# Interface replacements in a minibinder against lumazine synthase

The starting design is a 65-residue minibinder that lays two helices against 6,7-dimethyl-8-ribityllumazine synthase from Gammaproteobacteria. Every structure and every effect on binding described here is a computational prediction, not a measurement.

Starting design: ERRRRRRLRMAFEFFQSWMDSLLDELEDASDDGDDGDDDDDEFDIRVILELMRAVLREFLKYLRR

Target: MRSRASAWKSSSSSMRGTSTVAAGASNPKILVVTADYYEDLGKLLEKGARERFLEAGVAEERILLRRVPGCWELPLEVRRLVRLHAPDAVAALGVLIRGETDHYDHIARECCAGLMRVGLEEDIHVALGVLTCRNRAQAEDRCGVRSPERNKGREAANAILRILPADSG

Predicted starting complex, target first:
Amino acid sequence: MRSRASAWKSSSSSMRGTSTVAAGASNPKILVVTADYYEDLGKLLEKGARERFLEAGVAEERILLRRVPGCWELPLEVRRLVRLHAPDAVAALGVLIRGETDHYDHIARECCAGLMRVGLEEDIHVALGVLTCRNRAQAEDRCGVRSPERNKGREAANAILRILPADSG
Amino acid sequence: ERRRRRRLRMAFEFFQSWMDSLLDELEDASDDGDDGDDDDDEFDIRVILELMRAVLREFLKYLRR
Repeated sequence: MRSRASAWKSSSSSMRGTSTVAAGASNPKILVVTADYYEDLGKLLEKGARERFLEAGVAEERILLRRVPGCWELPLEVRRLVRLHAPDAVAALGVLIRGETDHYDHIARECCAGLMRVGLEEDIHVALGVLTCRNRAQAEDRCGVRSPERNKGREAANAILRILPADSG
Repeated sequence: ERRRRRRLRMAFEFFQSWMDSLLDELEDASDDGDDGDDDDDEFDIRVILELMRAVLREFLKYLRR
């Protein structure tokens, strides 16, 4: 029977991480904050962003994953986490679905306005991955269910990677 | 003055990145709307335009400070 005591312990050294990522300035700290009102869709957006950063050589331990209950909470929590962790960039992810998300229009406007304000005031790049969807099928498509390259979390990561310097060693 | 100009350039790039993202969402809404409900297409487009307006308003506030 599996128990919590049998969980893997990370080995002490991180030397394997250094060989995977070109060291130094090429190891950015990335904050990914995901609203999980739609838990399954939020997971897909987060996964898309995380996988894209790993593909680019960002070390797994440099990718901080955080959750908030809904898009309404994103601007404030992003500001708090930026001040706490001093990341190099933020991906702000979430899904709003018309007719399912209460106050859909209001939340969408306030979330986007707040995230823009935070990015400007904190002088940090915040990539937009908050989706406004007509229905669940549209949301699933934009979360990459049919095609991974349509995952808007992945696109948010792409936007960040275009801004961050890519060192080659 | 040079620091302010550099900061403004970075802010414009940040704002432009968001406009590009919202434009992509607008294209996606138009493609999905090809399923034939004009009222849904108009509503989705209107929502995205309102987001662009809200984001622009924040940027303009920043420029005035």

On the binder's first helix, Phe14, Trp18 and Leu22 cover a largely hydrophobic target patch formed by Cys112, Leu115, Met116, Gly119, Leu120, Val126 and Leu128. On the second, Phe43, Val47, Leu51, Val55, Phe59 and Tyr62 follow the target's helical surface from Tyr104 to Leu120. Binder Glu25, Asp40 and Glu58 form salt bridges with target Arg142, Arg98 and Arg117, respectively, while binder Asp41 and Asp44 pair with target Arg134.

Each round makes replacements in the best design so far. Throughout, residues numbered up to 65 are the binder's, and those from 98 upward are the target's.

## Round 1: A54V/F59D

From what the model says, A54V/F59D likely diminishes binding greatly. Binder Ala54 only grazes target Arg109 and Ala113, while Phe59 rests on Leu120. The variant cannot be placed reliably. A carboxylate beside a hydrophobic leucine is a plausible cost, though its effect cannot be separated from the valine's. The starting design stays.

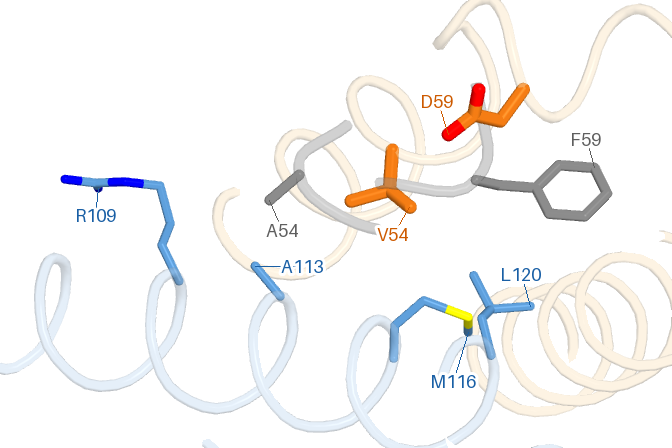
A54V/F59D laid onto the earlier pose, with old side chains gray, new ones orange, and target Arg109, Ala113, Met116 and Leu120 blue. Each close-up shows one of several predicted models, with close polar atoms joined by dashes; some don't hold up in repeat predictions, and the text doesn't count them.

## Round 2: A29D/E50D/L51K

Against the best design so far, A29D/E50D/L51K loses heavily on predicted affinity. Before the change, binder Leu51 sits against target Ala108, Arg109 and Cys112, Glu50 brushes Arg109, and the Ala29 backbone hydrogen-bonds to Arg134. No dependable pose emerges afterward. Lysine may be a poor fit because it brings positive charge into a packed site beside an arginine.

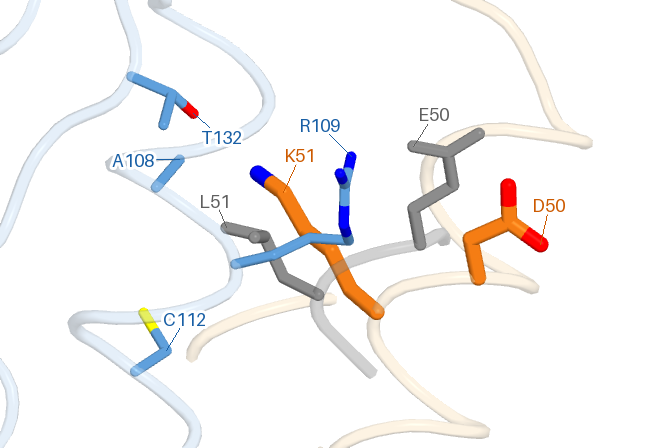
L51K and E50D laid onto the earlier pose, beside target Ala108, Arg109, Cys112 and Thr132.

## Round 3: W18N/E25Y/D40Y

With W18N/E25Y/D40Y in place, the binder is predicted to bind the target far worse. Binder Trp18 spans target Cys112, Leu115, Met116 and Leu128, whereas the small, polar Asn18 scarcely reaches Leu128. The tyrosines exchange salbridges with Arg142 and Arg98 for glancing contacts, and the pose shifts. Lost hydrophobic cover and lost charge pairing could both contribute.

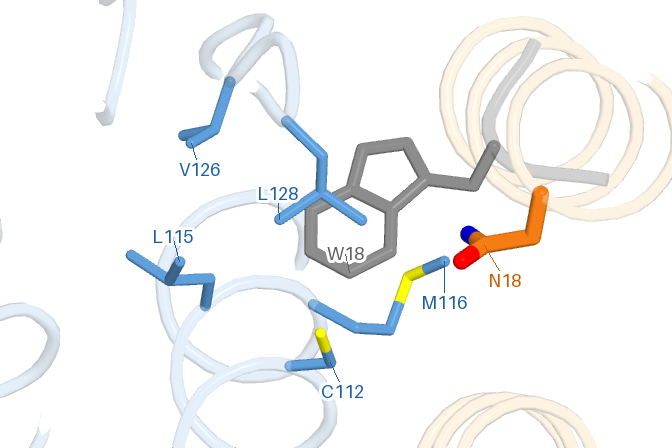
W18N beside target Cys112, Leu115, Met116, Val126 and Leu128.

## Round 4: W18F/F59Y

Computed affinity after W18F/F59Y stands far below that of the best design so far. Phenylalanine cannot make the hydrogen bond from binder Trp18 to the target's Val126 backbone, and Tyr59 adds a hydroxyl to a ring that lies on target Leu120. The variant's placement is uncertain, so neither difference is established as the cause.

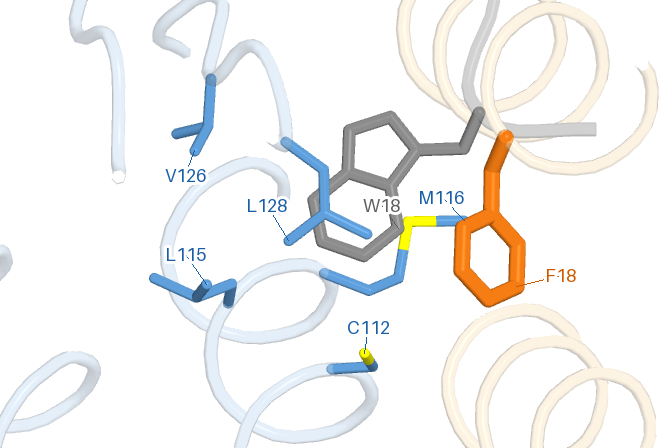
W18F with target Cys112, Leu115, Met116, Val126 and Leu128.

## Round 5: D28R/F43M/Y62F

Once D28R/F43M/Y62F is made, the binder is expected to grip about as tightly as the best design so far. Where binder Asp28 makes only faint contacts, Arg28 pairs with target Glu155 but also approaches the positive Arg150 and Lys152. Met43 keeps the Arg98 contact and loses Tyr104, while Phe62 stays on Leu120. Gains and losses may cancel, and the starting design is kept.

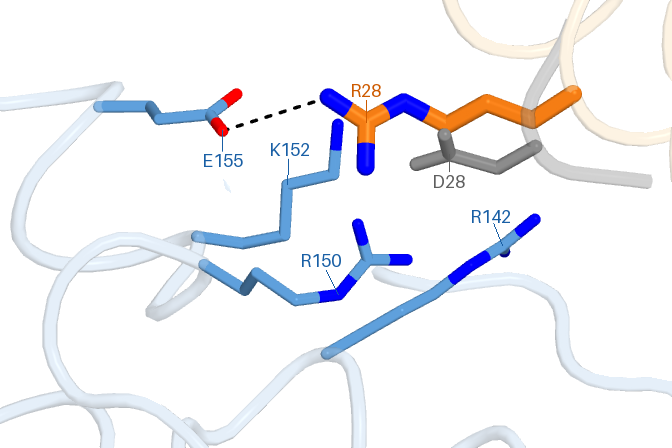
D28R among target Arg142, Arg150, Lys152 and Glu155.

## Round 6: D32L/F43Y

D32L/F43Y sharply weakens predicted binding. In the starting design, binder Asp32 skims target Arg134 and Gln138, and Phe43 lies against Arg98 and Tyr104. The variant removes a peripheral charge and adds a ring hydroxyl. It has no trustworthy pose, and the old contacts do not explain so large a drop.

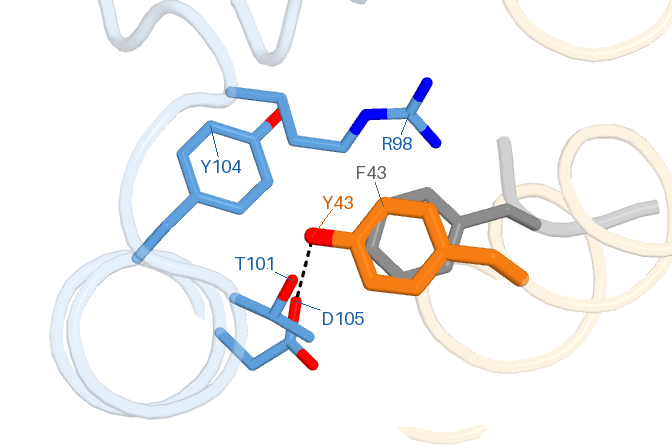
F43Y near target Arg98, Thr101, Tyr104 and Asp105.

## Round 7: W18F/V55M/E58W

According to the model, W18F/V55M/E58W likely diminishes binding by a wide margin. All three binder positions originally touch target Met116, and the variant finds no convincing placement. Trp58 cannot keep the salt bridge to Arg117, and added bulk at 55 and 58 may crowd the target helix. The part played by the smaller ring at 18 is not isolated.

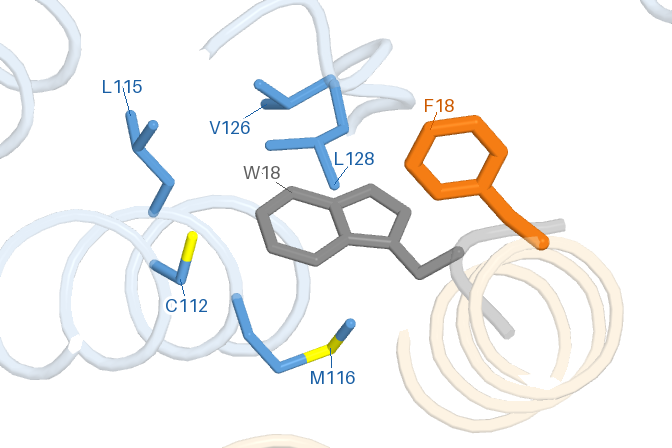
W18F laid onto the earlier pose, with target Cys112, Leu115, Met116, Val126 and Leu128.

## Round 8: I48R/E50N/E58D

The I48R/E50N/E58D variant loses badly to the best design so far on modelled affinity. Binder Arg48 turns a faint contact with target Thr132 into a hydrogen bond, while Asn50 holds no steady contact. Asp58 pairs with Arg109, giving up the glutamate's contacts with Ala113, Met116 and Arg117. The pose shifts and binder Trp18 leaves Leu115 and Met116, which may outweigh the new polar contacts.

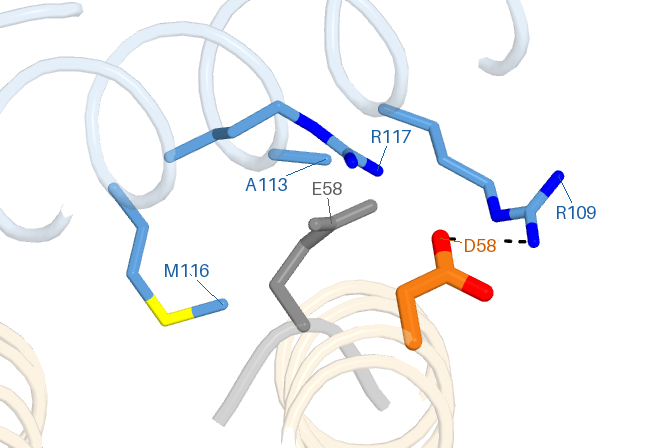
E58D with target Arg109, Ala113, Met116 and Arg117.

## Round 9: D40A/I48Y/E58W

With D40A/I48Y/E58W in place, the binder plausibly binds much worse, going by the prediction. The acids that pair with target Arg98 and Arg117 are both removed, and a large ring replaces binder Ile48, which only just reaches Thr132. The new contacts are unresolved, but lost salt bridges and extra bulk are reasonable suspects.

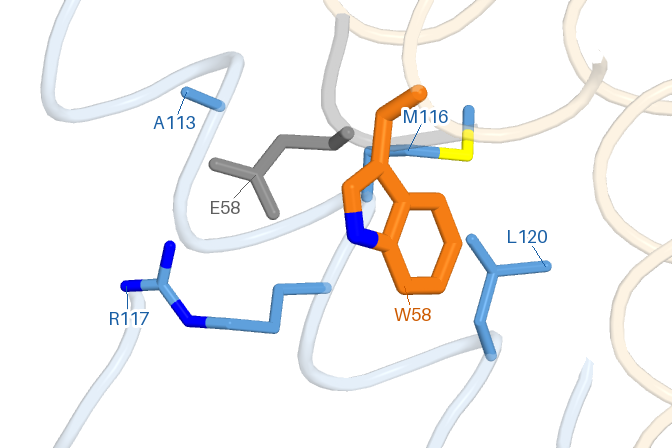
E58W laid onto the earlier pose, beside target Ala113, Met116, Arg117 and Leu120.

## Round 10: D40P/F43Y/E58D

Predicted affinity after D40P/F43Y/E58D falls far below that of the best design so far. No reliable complex is found. Proline removes binder Asp40's salt bridge to target Arg98 and constrains the helix backbone, while Asp58 may be too short to lie across Ala113 and Met116 and reach Arg117. Any effect of the hydroxyl at 43 is mixed in with these.

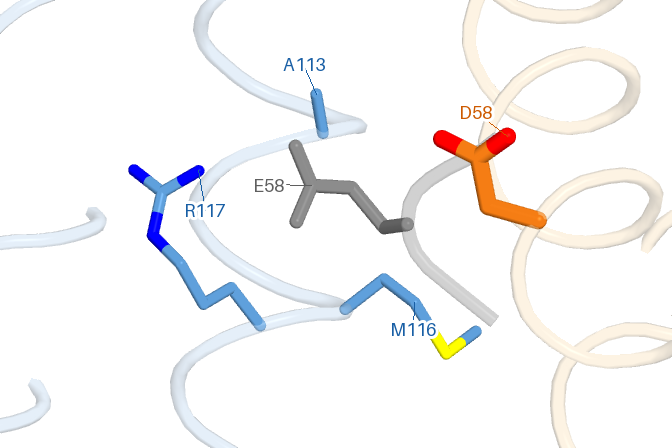
E58D laid onto the earlier pose, beside target Ala113, Met116 and Arg117.

## Round 11: L22A/D24S/E25K

Once L22A/D24S/E25K is made, the modelled grip is far looser than that of the best design so far. Alanine shortens the binder side chain that meets target Leu128, serine removes an acid near Lys152, and lysine reverses the charge facing Arg142. The pose is uncertain, so reduced packing and charge repulsion remain inferences.

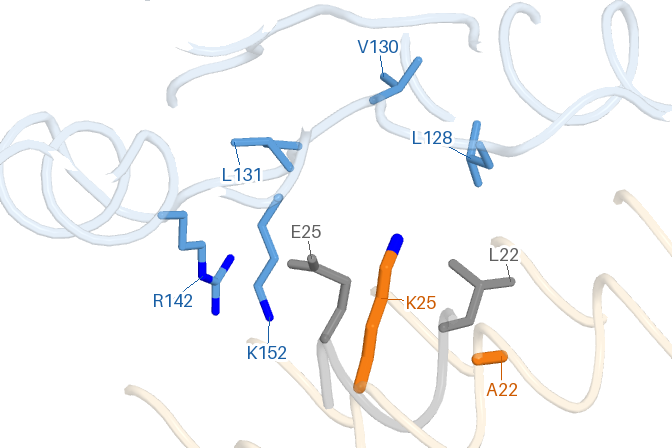
E25K and L22A with target Leu128, Val130, Leu131, Arg142 and Lys152.

## Round 12: D28L/F59L

D28L/F59L greatly weakens computed binding. Binder Asp28 originally grazes target Gln138, Arg142 and Lys152, polar surroundings that may suit leucine poorly. Leu59 remains hydrophobic but lacks the broad ring that covers Leu120. Without a dependable pose, the contacts cannot settle which matters. The starting design is still the best so far.

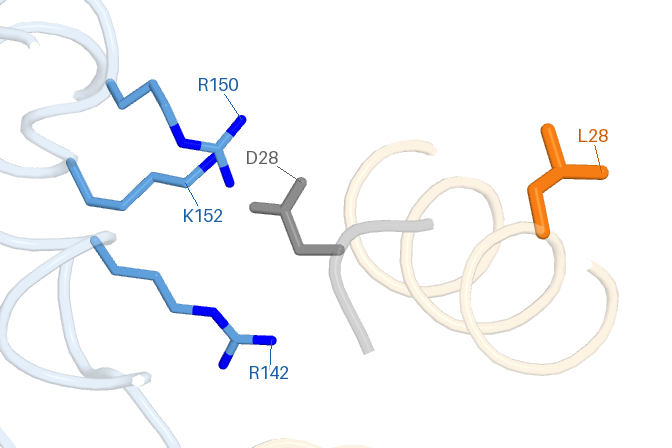
D28L laid onto the earlier pose, near target Arg142, Arg150 and Lys152.

## Round 13: W18F/E25Q

From what the model says, W18F/E25Q likely enhances binding. Binder Phe18 loses the hydrogen bond to target Val126 but still covers Cys112, Leu115, Met116 and Leu128. Gln25 trades the Arg142 salt bridge for hydrogen bonds to the Val130 and Thr132 backbone and the Thr132 side chain, and leans on Leu131. Nearby, binder Phe14, Phe15 and Ser21 gain contacts with His125, Met116 and Leu128, respectively.

Unlike a carboxylate, an amide both donates and accepts hydrogen bonds, which may suit this target strand. Neither replacement is tested alone, but the result suggests that the losses in rounds 4 and 7 depend on the replacements accompanying W18F. Both W18F and E25Q are carried forward.

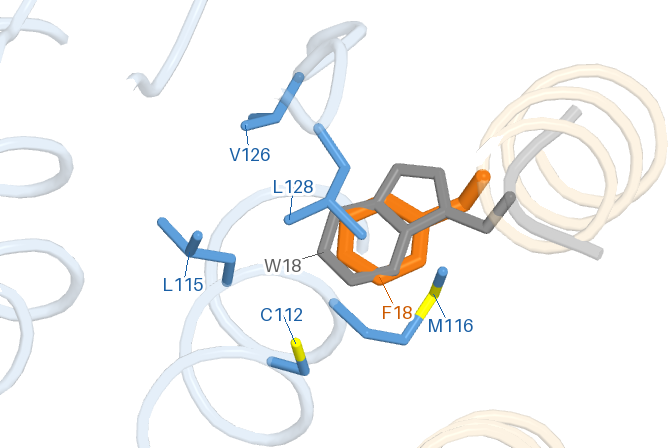
W18F against target Cys112, Leu115, Met116, Val126 and Leu128.

## Round 14: Q25E/D32W

Against the best design so far, Q25E/D32W loses heavily on predicted affinity. Binder Glu25 regains target Arg142 and keeps a hydrogen bond to Thr132, but loses the backbone bonds and the Leu131 contact. Asp32, which here pairs with Arg150 while lying near the like-charged Asp141, becomes a tryptophan with no stable partner. Either withdrawal from the strand or the lost Arg150 pairing could be responsible. Gln25 and Asp32 stay.

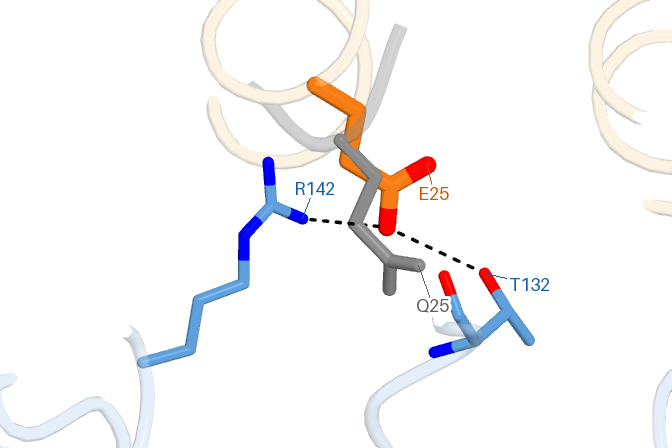
Q25E beside target Thr132 and Arg142, with the old binder laid onto the new pose.

## Round 15: R7G/F14Y/E50L

With R7G/F14Y/E50L in place, the binder is expected to bind far worse. Beforehand, binder Arg7 touches target Asp123, Glu50 skims Arg109, and Phe14 nestles among Met116, Gly119, Leu120, His125 and Val126. The variant cannot be positioned with confidence. A hydroxyl may be hard to accommodate in that mostly nonpolar site, and glycine may loosen the first helix.

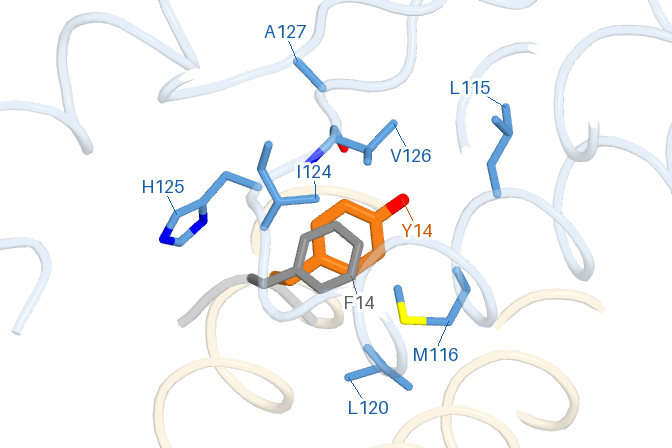
F14Y laid onto the earlier pose, among target residues including Met116, Leu120, His125 and Val126.

## Round 16: S17A/V47M/Y62D

Modelled affinity after S17A/V47M/Y62D stands below that of the best design so far. Binder position 17 remains marginal, Met47 extends from target Tyr104 to Asp105 and Thr132, and Asp62 puts a charge against Leu120 in place of a ring. The pose shifts, taking binder Phe14 off Gly119, Leu120 and His125. That disruption plausibly costs more than the added contacts repay, and the variant is dropped.

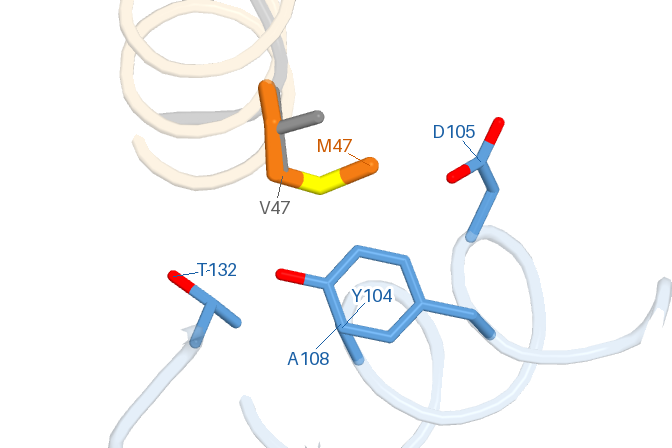
V47M with target Tyr104, Asp105, Ala108 and Thr132.

## Round 17: F14L/Q25M/F43Y

Once F14L/Q25M/F43Y is made, the binder is predicted to grip more tightly than the best design so far. Binder Leu14 loses target His125 but retains Met116, Gly119, Leu120 and Val126. Met25 lies along Leu131 and Thr132 without glutamine's hydrogen bonds, suggesting that those bonds are dispensable in this combination. Tyr43 stays against Arg98 and adds a hydrogen bond to Asp105, a natural partner for its hydroxyl.

Elsewhere, binder Phe18 gains Val126, and Phe59 moves from Leu120 to Met116. The credit belongs to the set, especially as F43Y also appears in the losses of rounds 6 and 10. All three replacements are carried forward.

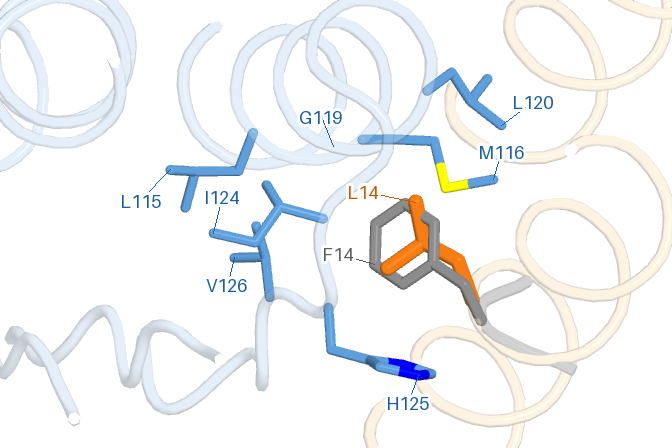
F14L among target residues including Met116, Gly119, Leu120, His125 and Val126.

## Round 18: R7H/E13S/D32Q

R7H/E13S/D32Q has essentially no effect on predicted binding. Binder His7 keeps the contact with target Asp123 and adds a hydrogen bond, while Ser13, like the glutamate before it, hardly reaches His125 and Ile163. Gln32 settles more closely on Arg134, but binder Asp28 loses its salt bridge to Lys152. These peripheral changes may balance, and none is kept.

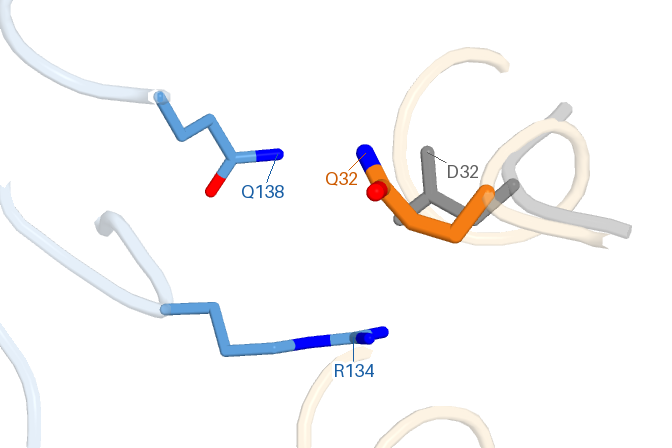
D32Q beside target Arg134 and Gln138.

## Round 19: R7H/M10F/D28E

By the model's account, R7H/M10F/D28E likely leaves binding about unchanged. Binder His7 only brushes target Asp123, and Phe10 covers the same Asp123, Ile124 and His125 as methionine. The longer Glu28 adds Arg142 to the existing Lys152 pairing with no evident net benefit, perhaps because water competes for such charges. The design from round 17 stays.

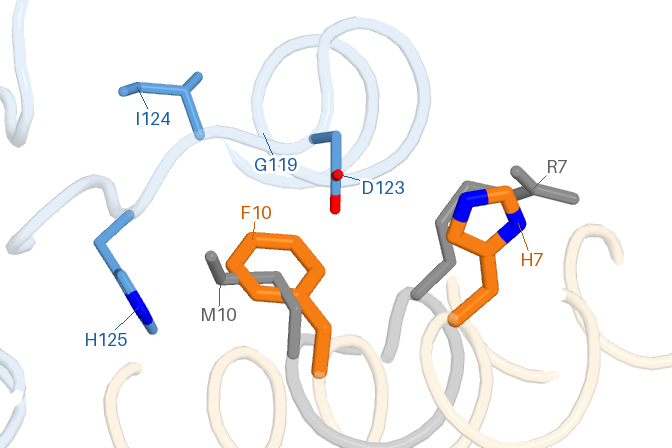
M10F and R7H with target Gly119, Asp123, Ile124 and His125.

## The resulting design: F14L/W18F/E25M/F43Y

The best design overall comes from round 17, with position 25 having passed through glutamine on its way to methionine. It is predicted to bind better than the starting design, and its interface is modelled with confidence.

Final design: ERRRRRRLRMAFELFQSFMDSLLDMLEDASDDGDDGDDDDDEYDIRVILELMRAVLREFLKYLRR

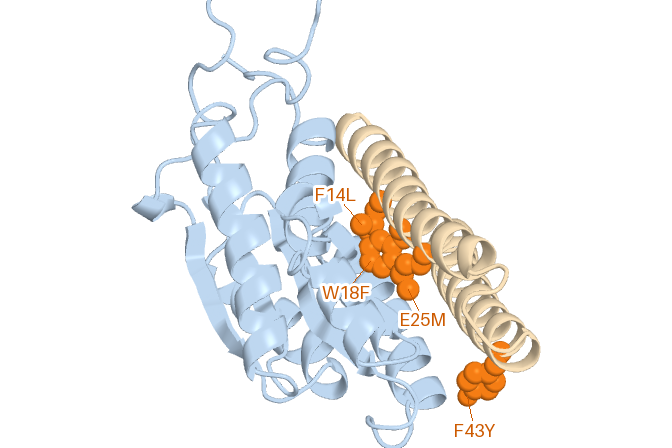
The whole final complex, with the target pale blue, the binder pale orange, and side chains that differ from the start as orange spheres.

## What this target wants from a binder

The predictions favor a continuous nonpolar face over target Cys112, Leu115, Met116, Leu120, Val126 and Leu128. Binder Leu14, Phe15, Phe18 and Leu22 supply it from the first helix, while Val47, Leu51, Val55, Phe59 and Tyr62 extend it along the second. Larger is not necessarily better, since leucine suffices at 14 and phenylalanine at 18.

Beside this face, the favored designs have a long, neutral side chain at binder position 25, glutamine or methionine, against target Leu131 and Thr132. They keep an aromatic ring at 43, where tyrosine can reach Asp105. They also retain acids at 40, 41 and 44 for target Arg98 and Arg134, and glutamate at 58 for Arg117. Binder positions 7, 10, 13, 28 and 32 accept some replacements without a predicted gain.

The predictions argue against charged or small polar residues at binder positions 18, 51, 59 and 62, against trimming Leu22 or placing lysine at 25, and against giving up Asp40 or Glu58. Every variant that alters Phe59 also fares far worse, even with tyrosine or leucine. Because all replacements come in groups, these preferences are inferences. Overall, the predictions favor new contacts only when the binder stays seated on the hydrophobic patch.